The target was an HTH marR-type domain-containing protein.

Target sequence (residues written without a prefix): MTRLEIGVGSLKKAAAEFVKTAHALEKGATVRRREQLFFADMPTLLKTLTSERWRMVEHLKRNGPLSINALARQLGRNYKNVHGDVRRLMEIGLVERLEDGRIRVPYSSIIAELKMAA

Starting antibody Fv (heavy chain H:, light chain L:, each numbered sequentially): VH: QVQLVQSGAEVKKPGASVKVSCKASGYTFTNHIINWVRQAPGQGLEWMGWIPPGNGQTNYAQKVQGRVTMTADTSTSTAYMDLRSLRSDDTAVYYCARFYDWDDPPDDPNADVWGQGTTVTVSS VL: DIVMTQTPLSLSVTPGQPASISCKSSQSLEDDDGFTYLYWYLQKPGQPPQLLIYEVSNRFSGVPDRFSGSGSGTDFTLKISRVEAEDVGIYYCMQDLVDSSTFGQGTKVEIK

Folding the sequences together gives this model.
């Protein structure tokens, strides 16, 4: 249903994608909802989306919604560390909290692309 | 209404053990960790450890490591703190608490809740 | 464990006057994502502690605006702009950055 695109890019790239979507809608096209998460550079992306945080996102997408406590148990990780990872993932929009306090990944697919030639 | 209700006062001799209970109500017990904090007479607050209910991954303060066991019974929403090999300097009020954290609503006065405290006196 | 050091340990204040309490940690309380886990509690006589300030500077529910927190890294301050009789008690800073939480020694505030 909702696709998330993750990448490295500038504000100009993000603005171009917005214009492309708006143009398609003006022509009456059906446009899939797109959410985008762009980092300034690869070091920032890797610092934010660590291997443990990626493993958490994958696990939560497959097995969620879960409480943070249940997530920590299922991952075999320390509760405080999982709790902190969830905070950052929620701040950047990869994870959302439901009204009952459980968390989930709100996207049907996640696509990450790094183009290194430019 | 979120509440943490603790068991009553205990008088113990050195070398004995004490088990303090903390019954939670008004929230989903497994969604939040339970902290244990003690306060000796005339002294400050001393954190003892925490337990995530339904998850066996406890963490204890170094000063009590090896003498404390924290457990939780999710069927009764009750946390327990068992302190063994009691010494006179273990005389304190023992609190269970649910600390505020970023994932709690900041305008909810129930986001940081302490039990009423349990006085444990260790004397010969 | 992270050591939390408060100064002063005791403070006598004339009603209506400001008060300031310092808290210093043995290491930075800022995590890798820029969040700082420093809290202030008040323990009134005969009561369990109650939360005043979360994450350095945010007032908890129901806390009067005369209470304010500030600081960063290892140095933090709680200020009371006008001390009232109901503010009497022991004030604690607490860190919740790592697996173990630790409290400062406490600052007793009295009305003079």
């Amino acid at each position: 249903m909702t696709r998330l695109e993750i990448g490295v890019g500038s504000l100009k790239k993000a603005a171009a994608e917005f214009v492309k979507t708006a143009h398609a809608l003006e022509k009456g096209a059906t446009v899939r909802r797109r959410e985008q998460l762009f980092f300034a550079d690869m070091p920032t992306l890797l610092k934010t989306l660590t291997s443990e945080r990626w493993r958490m996102v994958e696990h939560l997408k497959r097995n969620g919604p879960l409480s943070i406590n249940a997530l920590a148990r299922q991952l075999g990780r320390n509760y405080k560390n999982v709790h902190g990872d969830v905070r950052r993932l929620m701040e950047i929009g990869l994870v959302e909290r439901l009204e009952d306090g459980r968390i989930r990944v709100p996207y049907s697919s996640i696509i990450a692309e790094l183009k290194m030639a430019a | 209404q979120v509440q943490l209700v603790q068991s009553g006062a205990e008088v113990k001799k050195p070398g004995a053990s004490v088990k303090v209970s903390c019954k939670a109500s008004g929230y989903t017990f497994t969604n939040h960790i339970i902290n244990w904090v003690r306060q000796a007479p005339g002294q400050g607050l001393e954190w003892m450890g925490w337990i995530p209910p339904g998850n066996g991954q406890t963490n204890y303060a170094q000063k009590v490591q090896g003498r404390v066991t924290m457990t939780a019974d999710t069927s009764t929403s009750t946390a327990y703190m068992d302190l063994r090999s009691l010494r006179s300097d273990d005389t304190a009020v023992y609190y269970c608490a649910r600390f505020y954290d970023w994932d709690d609503p900041p305008d909810d006065p129930n986001a940081d809740v302490w039990g009423q405290g349990t006085t444990v006196t260790v004397s010969s | 464990d992270i050591v939390m050091t408060q100064t002063p340990l005791s403070l006598s204040v004339t009603p209506g006057q400001p008060a300031s309490i310092s808290c210093k940690s043995s290491q930075s309380l800022e995590d890798d994502d820029g969040f700082t886990y420093l809290y202030w509690y008040l323990q009134k006589p005969g009561q369990p502690p109650q939360l005043l300030i979360y994450e350095v500077s945010n007032r908890f529910s129901g806390v009067p605006d005369r209470f304010s927190g500030s600081g960063s890294g290892t140095d933090f301050t709680l200020k009371i702009s006008r001390v009232e009789a109901e503010d009497v008690g022991i004030y604690y800073c607490m860190q919740d950055l790592v697996d173990s939480s630790t409290f400062g020694q406490g600052t007793k505030v009295e009305i003079k």

Every structure and every verdict on binding here came from a prediction of the interface, not from a measurement.

## Candidate 1

The substitutions H:P52->I, H:D101->P and H:D103->T gave a far poorer predicted binder than the starting design, which remained the template for further changes. H:P52 had rested against target Y79, and both CDR-H3 aspartates had hydrogen-bonded to H83. Proline cannot replace that side-chain bond and also restricts the backbone, so the loop may have lost its fit. The model could not place this candidate reliably, leaving its new contacts unknown.

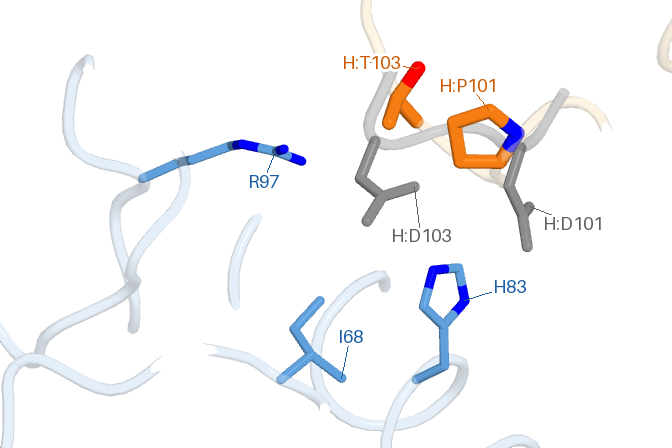
H:D103->T and H:D101->P are laid onto the template's pose near I68, H83 and R97, with old side chains gray, new ones orange and target residues blue. In every panel, a dashed line is a polar contact in that particular model; the discussion ignores those that don't recur across predictions.

## Candidate 2

With H:N31->R and L:E55->L, the candidate scored far below the template. H:N31 had only grazed the target, whereas L:E55 had formed a salt bridge with R87. No dependable structure emerged, but removing an acid and adding a base plausibly suited this arginine-rich site poorly.

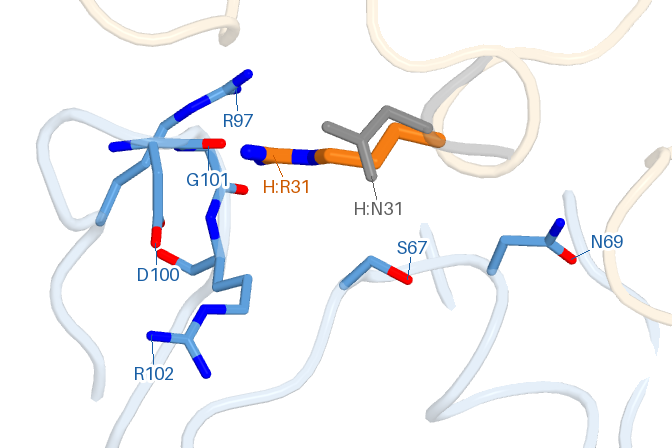
H:N31->R is laid onto the template's pose near S67, N69, R97 and D100.

## Candidate 3

Combining H:I33->V, H:I34->L and H:P52->F made the antibody less likely to bind, by the model. H:I33 and H:P52 had both lain against Y79, while H:I34 had no consistent target contact. Shrinking one neighbor of that ring and enlarging another may have spoiled the fit, although the candidate's placement was too uncertain to tell.

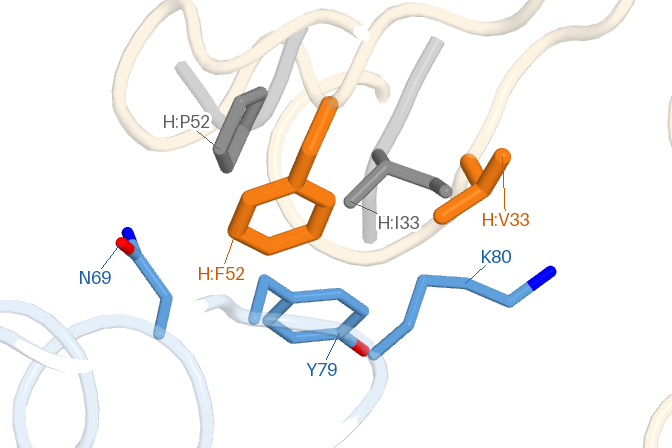
H:P52->F and H:I33->V are shown with N69, Y79 and K80.

## Candidate 4

The candidate carrying H:N31->D, H:I33->L and L:V98->S scored above the template and replaced it. H:L33 kept the contact with Y79 and also reached K80, perhaps because leucine branches farther from the backbone than isoleucine. H:D31 stayed at the margin, and L:S98 retained valine's backbone hydrogen bond to K80. Elsewhere, H:D101 lost its hydrogen bond to H83. The extra packing or the added negative charge may have helped, but neither was tested alone.

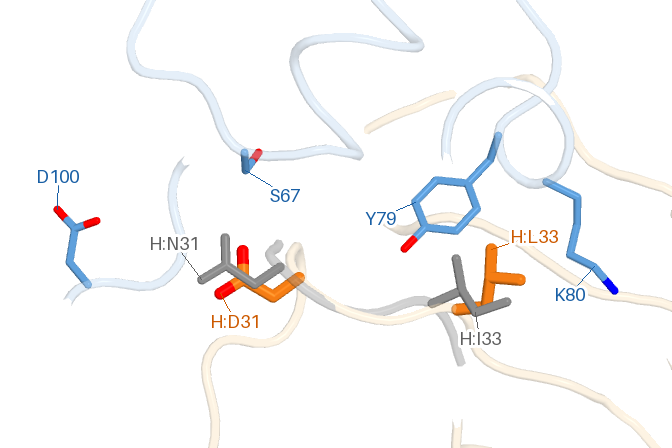
H:I33->L and H:N31->D appear beside S67, Y79, K80 and D100.

## Candidate 5

After H:W102->F, L:D33->G and L:Y37->I, the antibody was predicted to bind far more weakly. The tryptophan had nestled among I68, H83, V86, R87 and M90 and hydrogen-bonded to H83. L:D33 had paired with the charges of R53 and R88, and L:Y37 had hydrogen-bonded to R87. Each replacement was smaller and lacked the original polar group, a likely reason why no convincing complex was found.

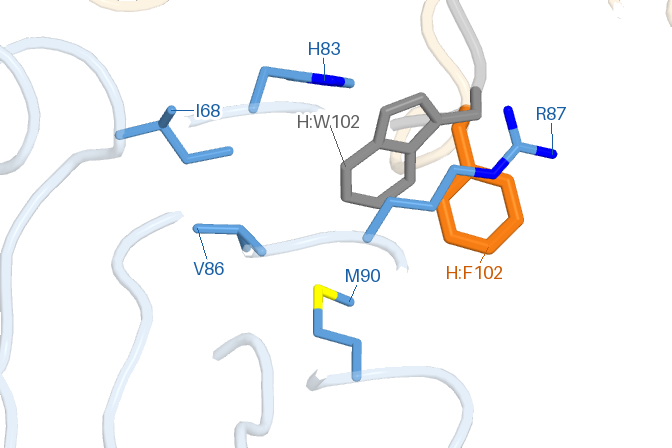
H:W102->F is shown among I68, H83, V86, R87 and M90.

## Candidate 6

H:P52->M with L:F35->Y produced a better predicted binder, and both substitutions were carried forward. The flexible methionine kept the contact with Y79 and extended to N69. Tyrosine preserved the ring's packing against R87 and E91 while adding a hydrogen bond to E91, as its hydroxyl allows.

Nearby, H:P53 lost its backbone bond to N69, and H:N55 shifted its hydrogen bond to the backbone of N69. H:W102 also lost touch with I68. The paired gains apparently outweighed these losses.

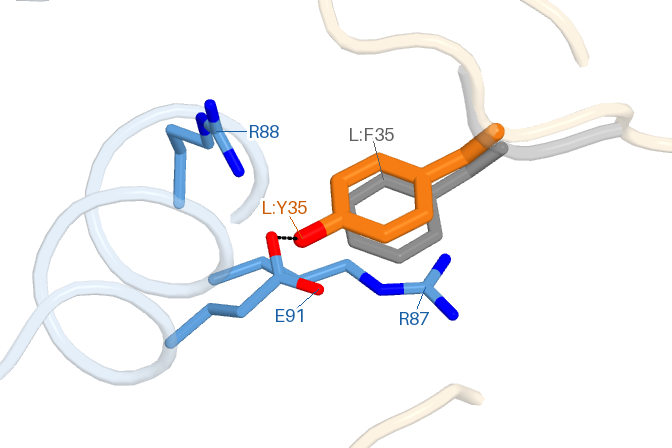
L:F35->Y appears with R87, R88 and E91.

## Candidate 7

H:D31->T, L:D33->N and L:S98->T together scored far below the new template. L:N33 still hydrogen-bonded to R53 and lay against R88, but a neutral amide could not maintain the salt bridges. H:T31 remained peripheral, and L:T98 made a backbone bond to K80, which serine had by then only brushed. Packing also thinned at K80 and H83. Lost negative charge was a likely cause, though the combined changes left this unproven.

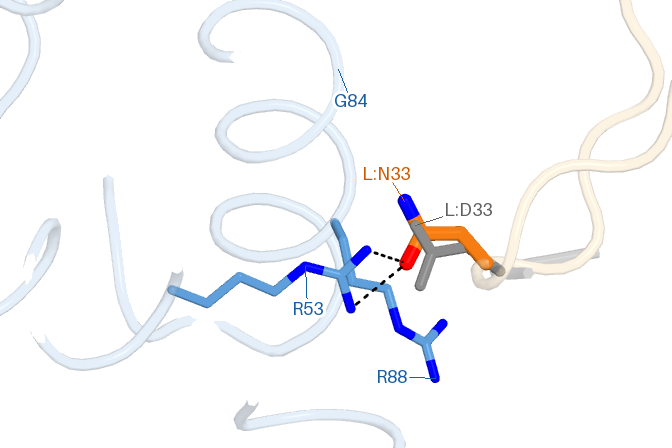
L:D33->N is shown beside R53, G84 and R88.

## Candidate 8

By the model, H:Q57->H and H:D103->Y left the antibody far less likely to bind. The glutamine had hydrogen-bonded to the backbone of R77 and Y79, whereas histidine found no lasting contact. H:Y103 reached I68, M90 and I103 and bonded to the backbone of G101. It stayed against R97 but gave up aspartate's salt bridge there and its hydrogen bond to H83. Broader packing apparently did not repay the polar interactions lost at the two positions.

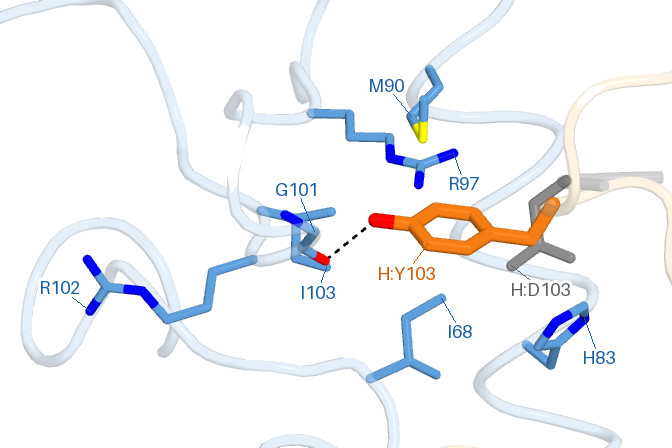
H:D103->Y is shown with I68, H83, M90, R97, G101 and I103.

## Candidate 9

The set H:W50->G, H:D103->I and L:Y35->D yielded a much poorer predicted binder. Glycine removed the ring that had covered N78 and K80, and isoleucine removed the charge paired with R97. Aspartate put an acid where tyrosine had met E91, inviting repulsion. Any of these could have mattered, since the model settled on no trustworthy arrangement.

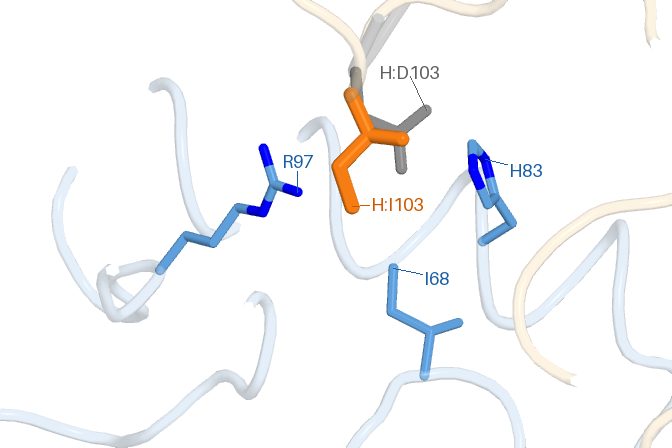
H:D103->I appears near I68, H83 and R97.

## Candidate 10

With H:G54->I, L:Y35->L and L:Y37->R, predicted binding was far weaker than the template's. H:G54 had only skimmed N69, while L:Y35 and L:Y37 had hydrogen-bonded to E91 and R87, respectively. Leucine lacks the hydroxyl, arginine might have repelled R87, and isoleucine might have strained CDR-H2. Without a reliable complex, these remained inferences.

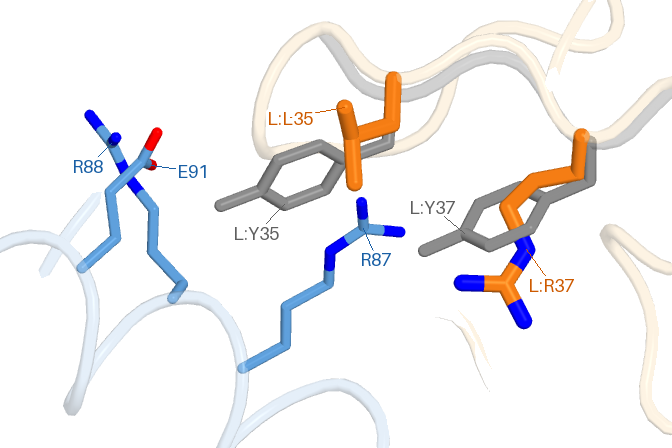
L:Y35->L and L:Y37->R are laid onto the template's pose beside R87, R88 and E91.

## Candidate 11

The pair L:Y35->M and L:Y37->F scored far below the template. Methionine still touched R87 but lost both the packing and the hydrogen bond with E91. Phenylalanine, lacking the hydroxyl, hardly reached R87. That arginine also exchanged its salt bridge with L:E55 for bridges with L:D31 and L:D33. The result suggested that hydrophobic bulk alone could not do the work of these tyrosines.

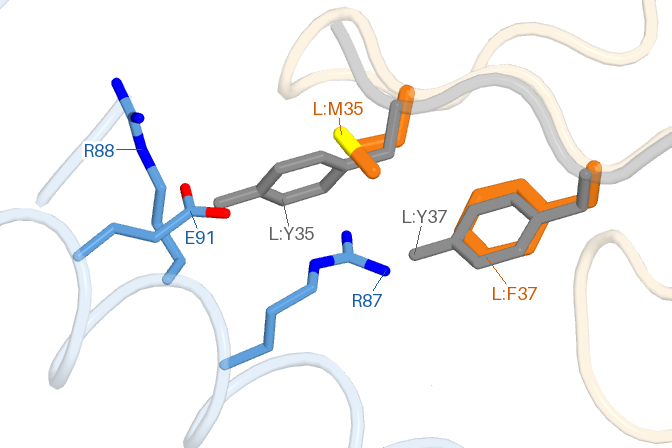
L:Y35->M and L:Y37->F are shown with R87, R88 and E91.

## Candidate 12

Introducing H:W50->Y, H:M52->E and L:S98->P gave a poorer predicted binder. The smaller ring of H:Y50 held K80 but no longer N78. H:E52 stayed against Y79 and hydrogen-bonded to N69, while L:P98 leaned on K80. Elsewhere, L:Y37 lost its bond to R87, and packing diminished at R73 and H83. These mixed changes pointed to no single cause.

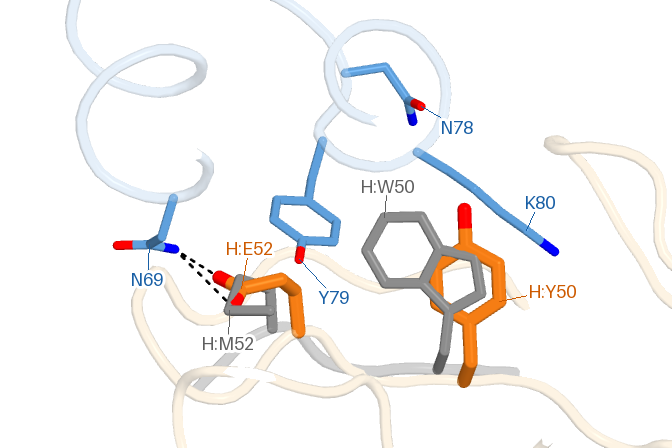
H:W50->Y and H:M52->E appear beside N69, N78, Y79 and K80.

## Candidate 13

The candidate with H:W50->Q, H:Q57->L and L:D96->Y was predicted to bind far more weakly. H:Q50 lost tryptophan's hold on N78 and K80, and H:L57 could not reproduce glutamine's bonds to the target backbone. L:Y96 touched K80 but lacked aspartate's salt bridge. Although H:D101 took up a bridge to K80, the looser grip on the stretch from R77 to K80 probably cost more.

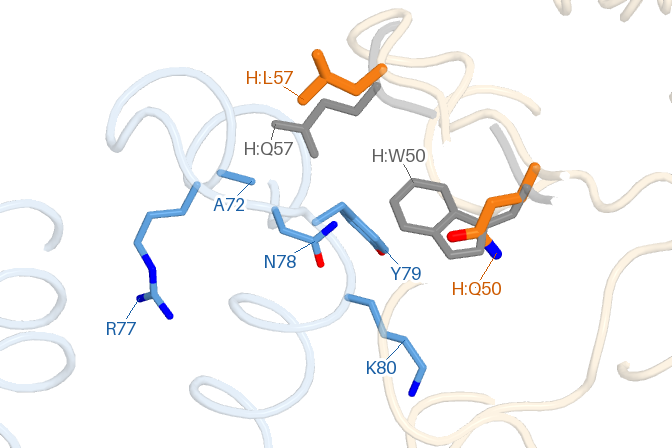
H:Q57->L and H:W50->Q are shown with A72, R77, N78, Y79 and K80.

## Candidate 14

L:L38->F and L:L97->G made the antibody more likely to bind, by the model, and both were kept. Neither leucine had consistently contacted the target, nor did L:F38. L:G97, however, formed a backbone hydrogen bond to K80, and neighboring L:S98 gained a hydrogen bond to N81. Glycine's flexibility may have let CDR-L3 settle against the target, although an indirect contribution from L:F38 could not be excluded.

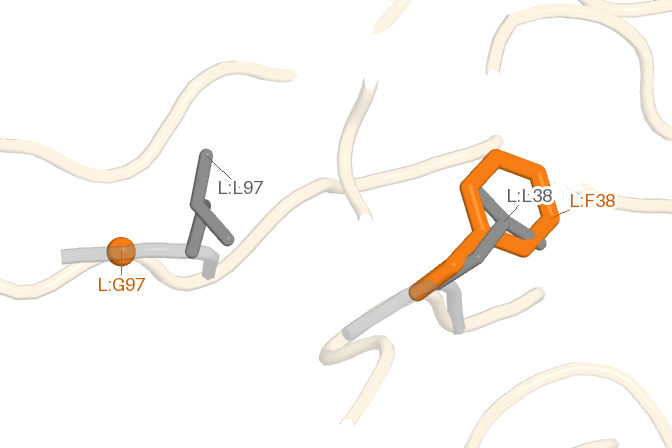
L:L97->G and L:L38->F are shown, with no target residue close enough to be drawn.

## The resulting design

Candidate 14 was the best design and scored far above the start. It carried H:N31->D, H:I33->L, H:P52->M, L:F35->Y, L:L38->F, L:L97->G and L:V98->S.

Final sequence: VH: QVQLVQSGAEVKKPGASVKVSCKASGYTFTDHLINWVRQAPGQGLEWMGWIMPGNGQTNYAQKVQGRVTMTADTSTSTAYMDLRSLRSDDTAVYYCARFYDWDDPPDDPNADVWGQGTTVTVSS VL: DIVMTQTPLSLSVTPGQPASISCKSSQSLEDDDGYTYFYWYLQKPGQPPQLLIYEVSNRFSGVPDRFSGSGSGTDFTLKISRVEAEDVGIYYCMQDGSDSSTFGQGTKVEIK

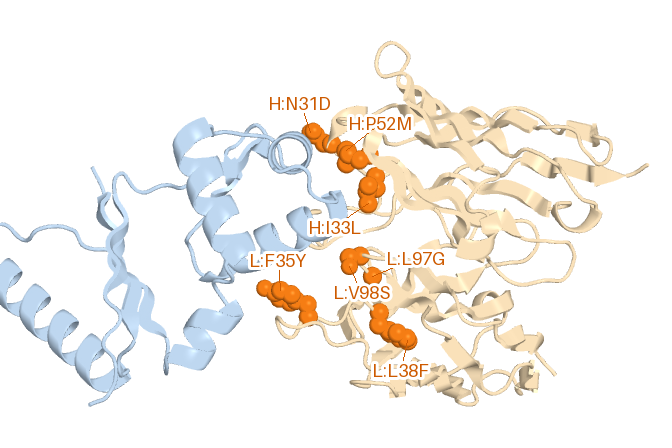
The final complex shows the target in pale blue and the binder in pale orange, with side chains that differ from the start as orange spheres.

## What the predictions favored

Because substitutions always came in groups, preferences at single positions were inferred. The predictions favored acids facing the target's basic residues: L:D33 at R53 and R88, L:E55 at R87, L:D96 at K80, and H:D103 at R97.

They also favored large nonpolar surfaces, with H:L33, H:W50 and H:M52 around Y79 and K80, and H:W102 along the helix from H83 to M90. Hydrogen bonds completed the fit, from the amide of H:Q57 to the target backbone and from tyrosines L:Y35 and L:Y37 to E91 and R87. The small residues L:G97 and L:S98 appeared to suit K80 and N81.

The changes to avoid, by these predictions, were neutralizing the paired acids, shrinking the tryptophans, stripping the tyrosine hydroxyls and trading polar partners for bulk. The favored substitutions generally preserved a position's existing contacts and added packing or a hydrogen bond nearby.